Scientist: The target is an acyl-CoA thioesterase from Pseudomonadota: MLDSEESNPLPQGELSLQFPASISDTNSYGDIFGGWLVKHMDTAAAVHAGRLAHGRIATVSISQVEFLSPVLVGTLLSFYTRTVETGKSSMKIAVEVWAQCPDGTEFRKITEGLLVLVAINDEGHIRPLPTVYQRLGR

The starting nanobody is: QVQLVESGGGLVQAGGSLRLSCAASGFTFPIIAMAWYRQAPGKEREWVAAIMVKSGEKKYADSVKGRFTISRDNAKNTVYLQMNSLKPEDTAVYYCYVLSLTPYWGQGTQVTVSA

Predicted starting complex, target first:
Amino acid sequence: MLDSEESNPLPQGELSLQFPASISDTNSYGDIFGGWLVKHMDTAAAVHAGRLAHGRIATVSISQVEFLSPVLVGTLLSFYTRTVETGKSSMKIAVEVWAQCPDGTEFRKITEGLLVLVAINDEGHIRPLPTVYQRLGR
Amino acid sequence: QVQLVESGGGLVQAGGSLRLSCAASGFTFPIIAMAWYRQAPGKEREWVAAIMVKSGEKKYADSVKGRFTISRDNAKNTVYLQMNSLKPEDTAVYYCYVLSLTPYWGQGTQVTVSA
């Protein structure tokens, strides 16, 4: 059982993806579920990592995904991405998903996760990041 | 051009008070929230206090509840942190944080609390 905590009430990182949750995004039971969120978290991380890698990237792992609150149709979803660290070719990206009610009175984190991506070349082989982006977050 | 101008830091003895200010300007999109973070030497940056602009709701880290007060001047997009009963462990660089579409960070202001 996780302890409750006075958590940071505000997003960390830069905005990489934003759009409203709509009825077209619901599953067959009318819910907006985790798989849909994870897909867009991967997209947000890829946008972020693509800027660091100056090219092609591939997702290596998606981990520590926590679904903290349900997504309501009509809310604005914002995906904030932050470089946790980089290696020679790898990029560890934290992704936070936040929902804002249309009236502006509620703004809360609904999902977070950790993604590892690597830079790849045109043949799909792992390649180094630009040197300026290696060893970030250390 | 977005600008965050922090002020009010300094050296103060334990038990004393300081008031930090952060003036926000140049925003094209509405400000959602304003906040203060701090980073002590050798530690990760931590959240201190936040205020939601539209609702006026305020939240505080447990370590500062009852001692620190966040407030905002609606007319000037300026956020304040009143810090009372300061302790040496409050020594840190304090950063202004403003959320519009994306977060913006100030350059930081040093607060040093001597024993």

Colleague: All structures and binding outcomes here are predicted, not measured.

Scientist: Numbering sequentially along each chain, what do the nanobody substitutions L99→F and P103→T do? In CDR3, L99 contacts target P11 and F107, and P103 contacts target Y80.

Colleague: The mutant ranks far lower than the starting design, our reference. The pose shifts, and F99 trades target P11 for Q100, while T103 keeps Y80. The ring may be too bulky.

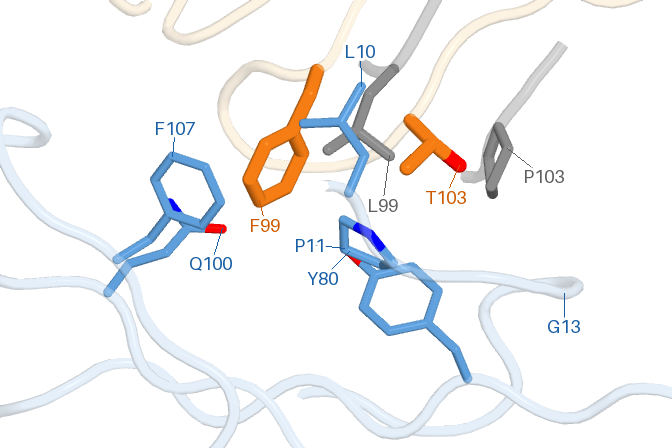
L99→F and P103→T near target P11, Y80 and F107, with old side chains gray, new ones orange and target residues blue. Throughout, dashed lines are the polar contacts of just the one model drawn; some don't hold up in repeat predictions, and the text doesn't count them.

Scientist: And A50→L with T102→P? A50 in CDR2 touches target L10; T102 hydrogen-bonds to target L15's backbone.

Colleague: That ranks lower. L50 adds target P9, but P102 loses the bond and the nanobody moves, perhaps pushed by the larger leucine.

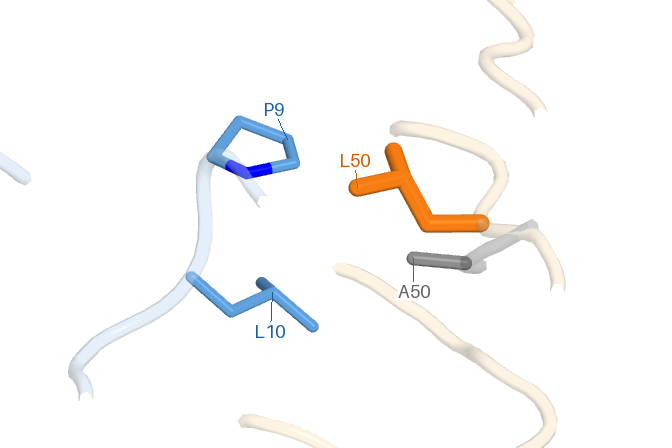
A50→L beside target P9 and L10.

Scientist: What about L99→Y and T102→D, at those contacts with target P11, F107 and L15?

Colleague: It ranks far lower, with no reliable pose. As with phenylalanine, a ring may fit poorly at 99.

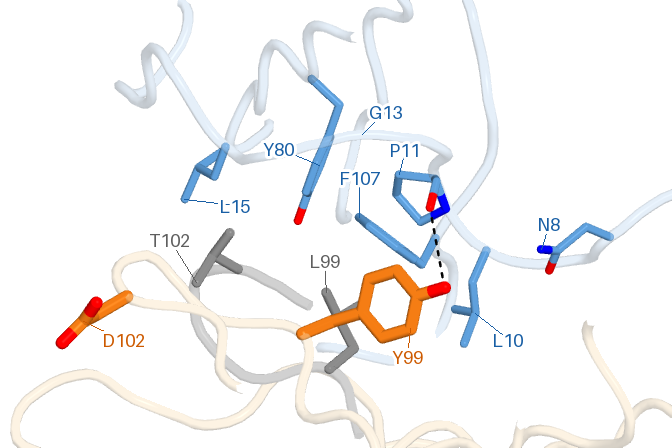
L99→Y and T102→D near target P11, L15 and F107.

Scientist: Suppose T102→D comes with P103→I, where the old residues meet target L15 and Y80?

Colleague: This ranks higher and becomes the reference. D102 keeps the backbone bond and also rests against L15, while I103 reaches target P11 and Q12 besides Y80. Broader packing probably helps, though neither substitution is isolated. Aspartate's acceptance here also points to tyrosine as the previous mutant's problem.

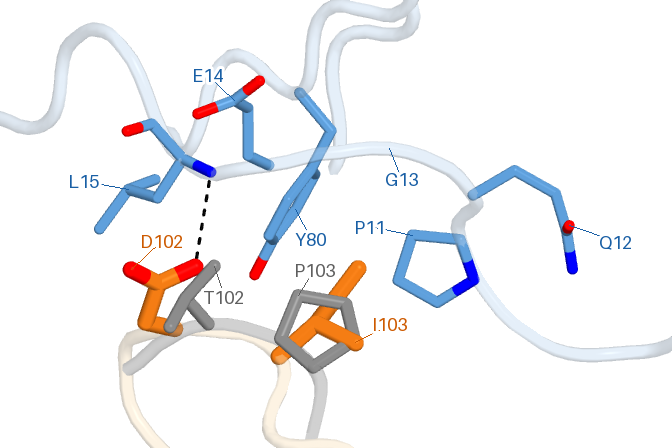
T102→D and P103→I near target P11, Q12, L15 and Y80.

Scientist: In CDR1, A33 touches target L10 and A35 grazes it. What of A33→R with A35→F?

Colleague: The pair ranks far lower and cannot be placed confidently. There is probably too little room around L10 for such large replacements.

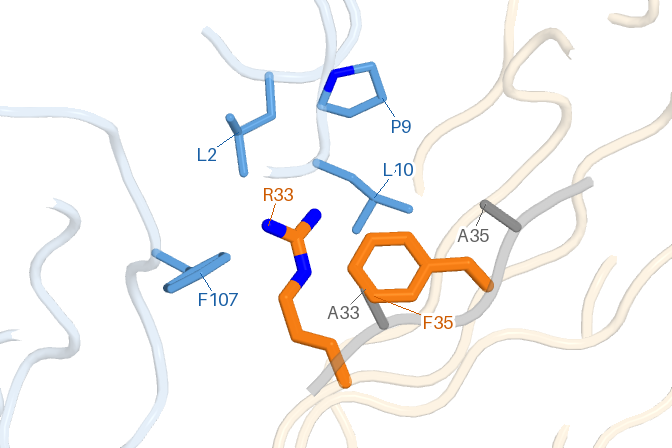
A33→R and A35→F near target P9 and L10.

Scientist: How about Y97→I and L99→K? Y97 lies against target L10 and hydrogen-bonds to P11's backbone; L99 now touches target P11, Y80 and F107.

Colleague: They rank far lower. In a shifted pose, I97 hardly reaches L10, while K99 bonds to target Q100. Losing tyrosine's bond and putting a charge among nonpolar residues may both cost.

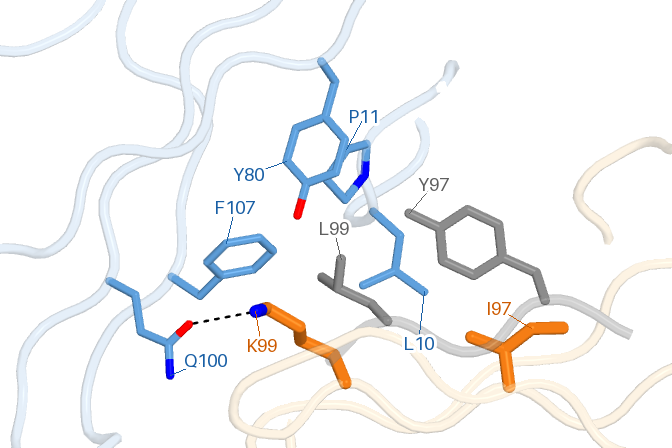
Y97→I and L99→K near target L10, P11, Q100 and F107.

Scientist: And Y97→H, at that same L10 and P11 contact, with I32→P? I32 in CDR1 meets target Q100 and F107.

Colleague: This mutant ranks far lower, without a dependable pose. Proline may distort the loop, and histidine may lack tyrosine's reach.

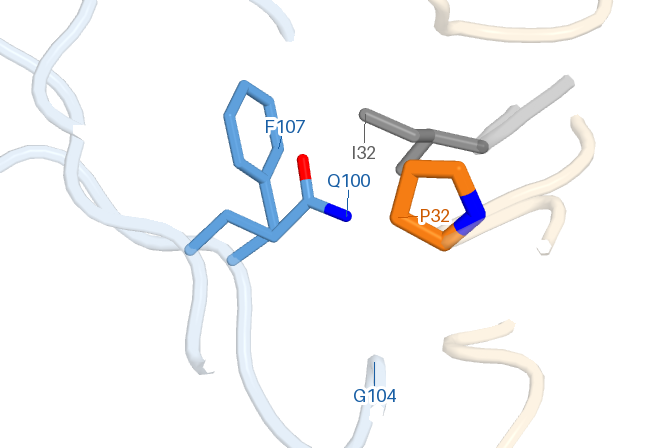
I32→P near target Q100 and F107.

Scientist: What about M52→L and L101→G? M52 in CDR2 grazes target L10; L101 touches target Q18 and bonds through its backbone to Y80.

Colleague: The result ranks higher and is the new reference. L52 makes no lasting contact, G101 keeps the backbone bond, and nanobody Y37 regains packing against target N8. Glycine may let CDR3 settle more easily, but the contacts don't clearly explain the gain.

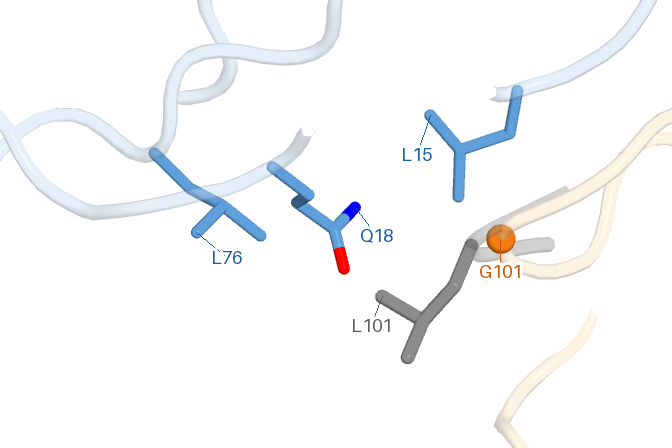
L101→G near target L15, Q18 and L76.

Scientist: What happens with A33→M and Y97→F? Both old residues touch target L10, and Y97 bonds to P11.

Colleague: It ranks far lower, and no trustworthy pose emerges. Phenylalanine lacks the hydroxyl for that bond, and methionine may crowd L10; either could be responsible.

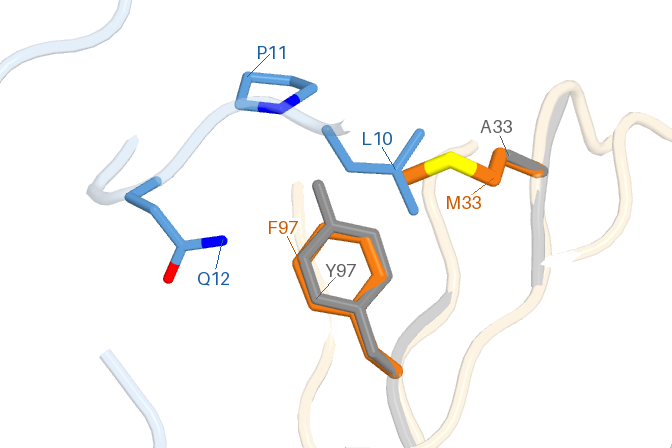
A33→M and Y97→F, laid onto the reference's pose, near target L10 and P11.

Scientist: And G101→Y with I103→M? G101 bonds to target Y80, and I103 spans target P11, Q12 and Y80.

Colleague: These rank far lower. Y101 contacts target Q18 and L76, its backbone bond switching to Q18. Both M103 and nanobody Y37 lose target Q12. The new contacts apparently cannot replace the old network.

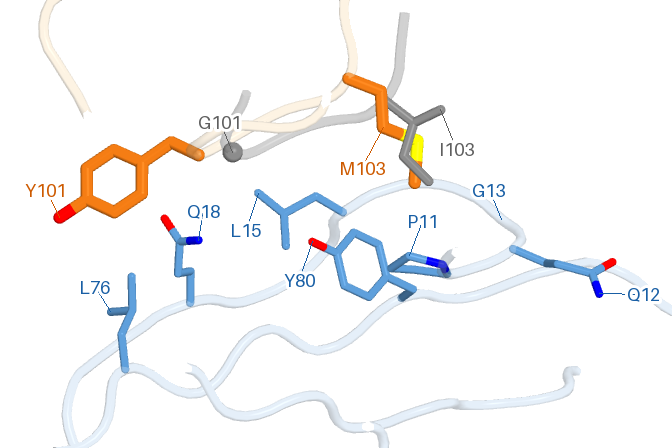
G101→Y and I103→M near target Q12, Q18, L76 and Y80.

Scientist: K59 in CDR2 brushes target P9, and D102 bonds to target L15. What do K59→R and D102→P do?

Colleague: The ranking is about level, so the reference stays. R59 remains marginal, and P102 rests against L15 without the hydrogen bond, suggesting that bond is dispensable. That casts suspicion on A50→L in the earlier mutant with proline at 102.

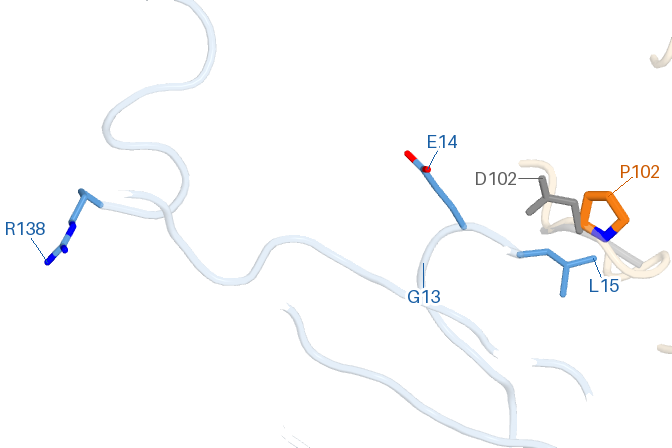
D102→P near target E14 and L15.

Scientist: What of L99→H with I103→V? L99 sits against target P11, Y80 and F107, and I103 against target P11, Q12 and Y80.

Colleague: That pair ranks far lower. H99 keeps P11 and hydrogen-bonds to Y80 but loses F107, while the shorter V103 retains only Y80. The new bond probably cannot make up for the lost packing.

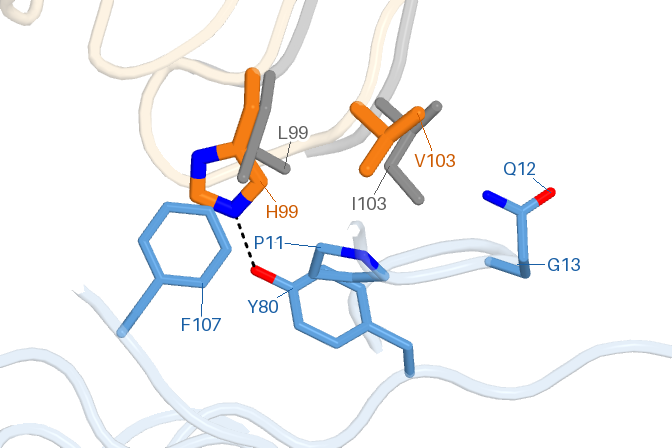
L99→H and I103→V near target P11, Q12, Y80 and F107.

Scientist: How about K54→R with L99→G? K54 in CDR2 bonds to target D103's backbone and touches G104; L99 has those same contacts with target P11, Y80 and F107.

Colleague: The mutant ranks lower. R54 preserves lysine's contacts, whereas G99 holds none steadily, so losing leucine's nonpolar packing is the likelier cause.

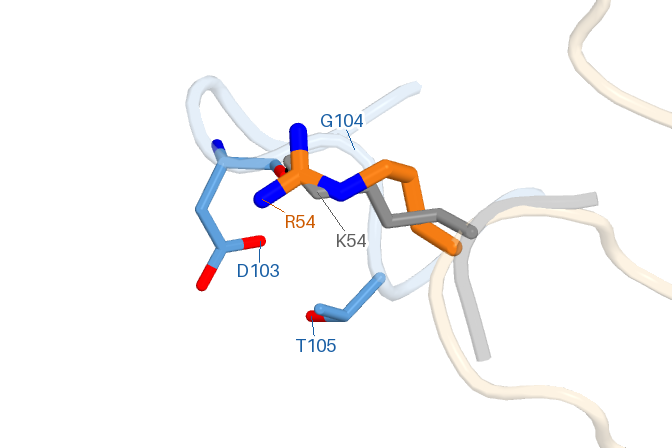
K54→R beside target D103 and G104.

Scientist: And G101→R with D102→R, where the old residues bond to target Y80 and L15?

Colleague: Together they rank lower. R101 keeps its backbone bond and adds a bond to target Q18; R102 touches L15 without bonding. Since that loss seems tolerable with proline, added bulk or positive charge is more plausibly at fault.

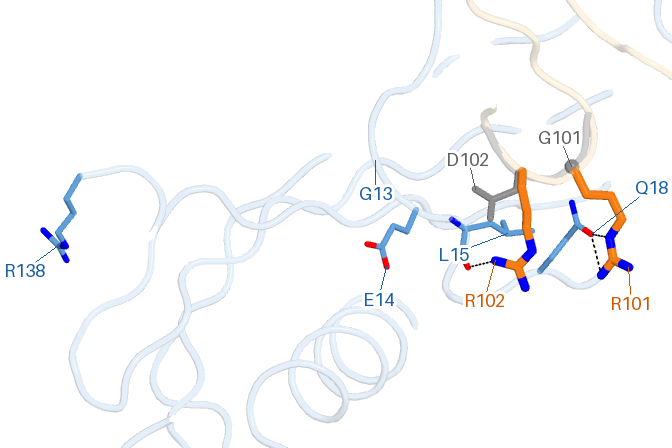
G101→R and D102→R near target E14, L15, Q18 and R138.

Scientist: What about I32→W and I103→F? I32 touches target Q100, and I103 covers target P11, Q12 and Y80.

Colleague: That combination ranks far lower. W32 adds target F107, F103 swaps P11 and Q12 for E14, and nanobody Y37 loses its Q12 bond as the pose moves. The rings probably displace the nanobody.

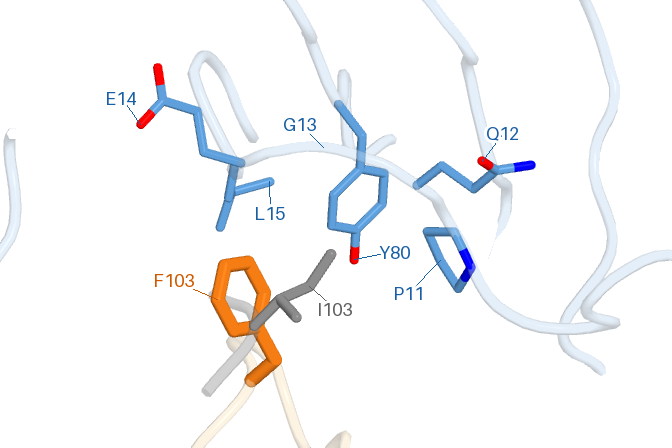
I103→F near target P11, Q12, E14 and Y80.

Scientist: And Y97→S with G101→Y? Y97 holds target L10 and P11, while G101 bonds to target Y80.

Colleague: It ranks far lower, leaving the pose uncertain. Serine is probably too short to replace Y97, and Y101 may disturb the loop.

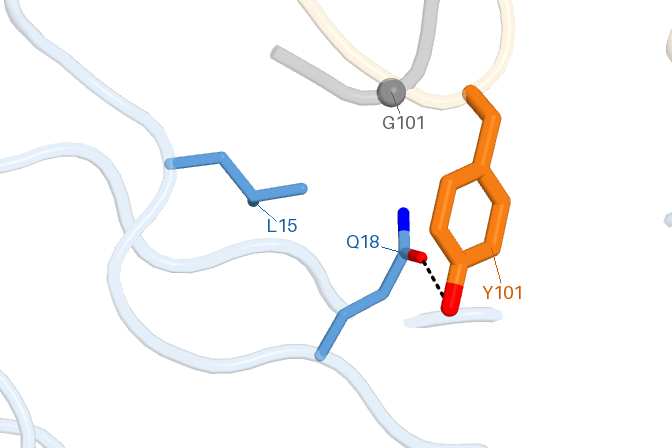
G101→Y near target L15 and Q18.

Scientist: Which design ranks highest overall?

Colleague: The one carrying M52→L, L101→G, T102→D and P103→I. It ranks far higher than the start, with a confidently predicted interface: QVQLVESGGGLVQAGGSLRLSCAASGFTFPIIAMAWYRQAPGKEREWVAAILVKSGEKKYADSVKGRFTISRDNAKNTVYLQMNSLKPEDTAVYYCYVLSGDIYWGQGTQVTVSA

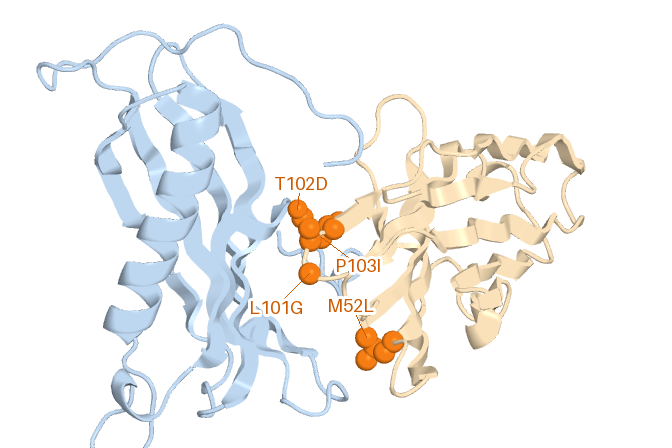
The final complex, with the target pale blue, the nanobody pale orange and side chains differing from the start as orange spheres.

Scientist: What does this target want from a binder?

Colleague: The predictions favor a close fit around target N8 to Q12: nanobody framework Y37 and W47, small alanines at 33 and 50, and tyrosine at 97 for both packing and a hydrogen bond. Against target P11 and Y80, they favor the medium aliphatic side chains of L99 and I103, with glycine at 101 bonding through its backbone. Nanobody I32 covers target Q100, and K54 reaches target D103's backbone. Positions 59 and 102 appear more tolerant.

They disfavor rings, charge or glycine at 99, replacing Y97, and extra bulk at 32, 33, 50, 101 or 103. Because the substitutions come in pairs, these single-position preferences remain inferences.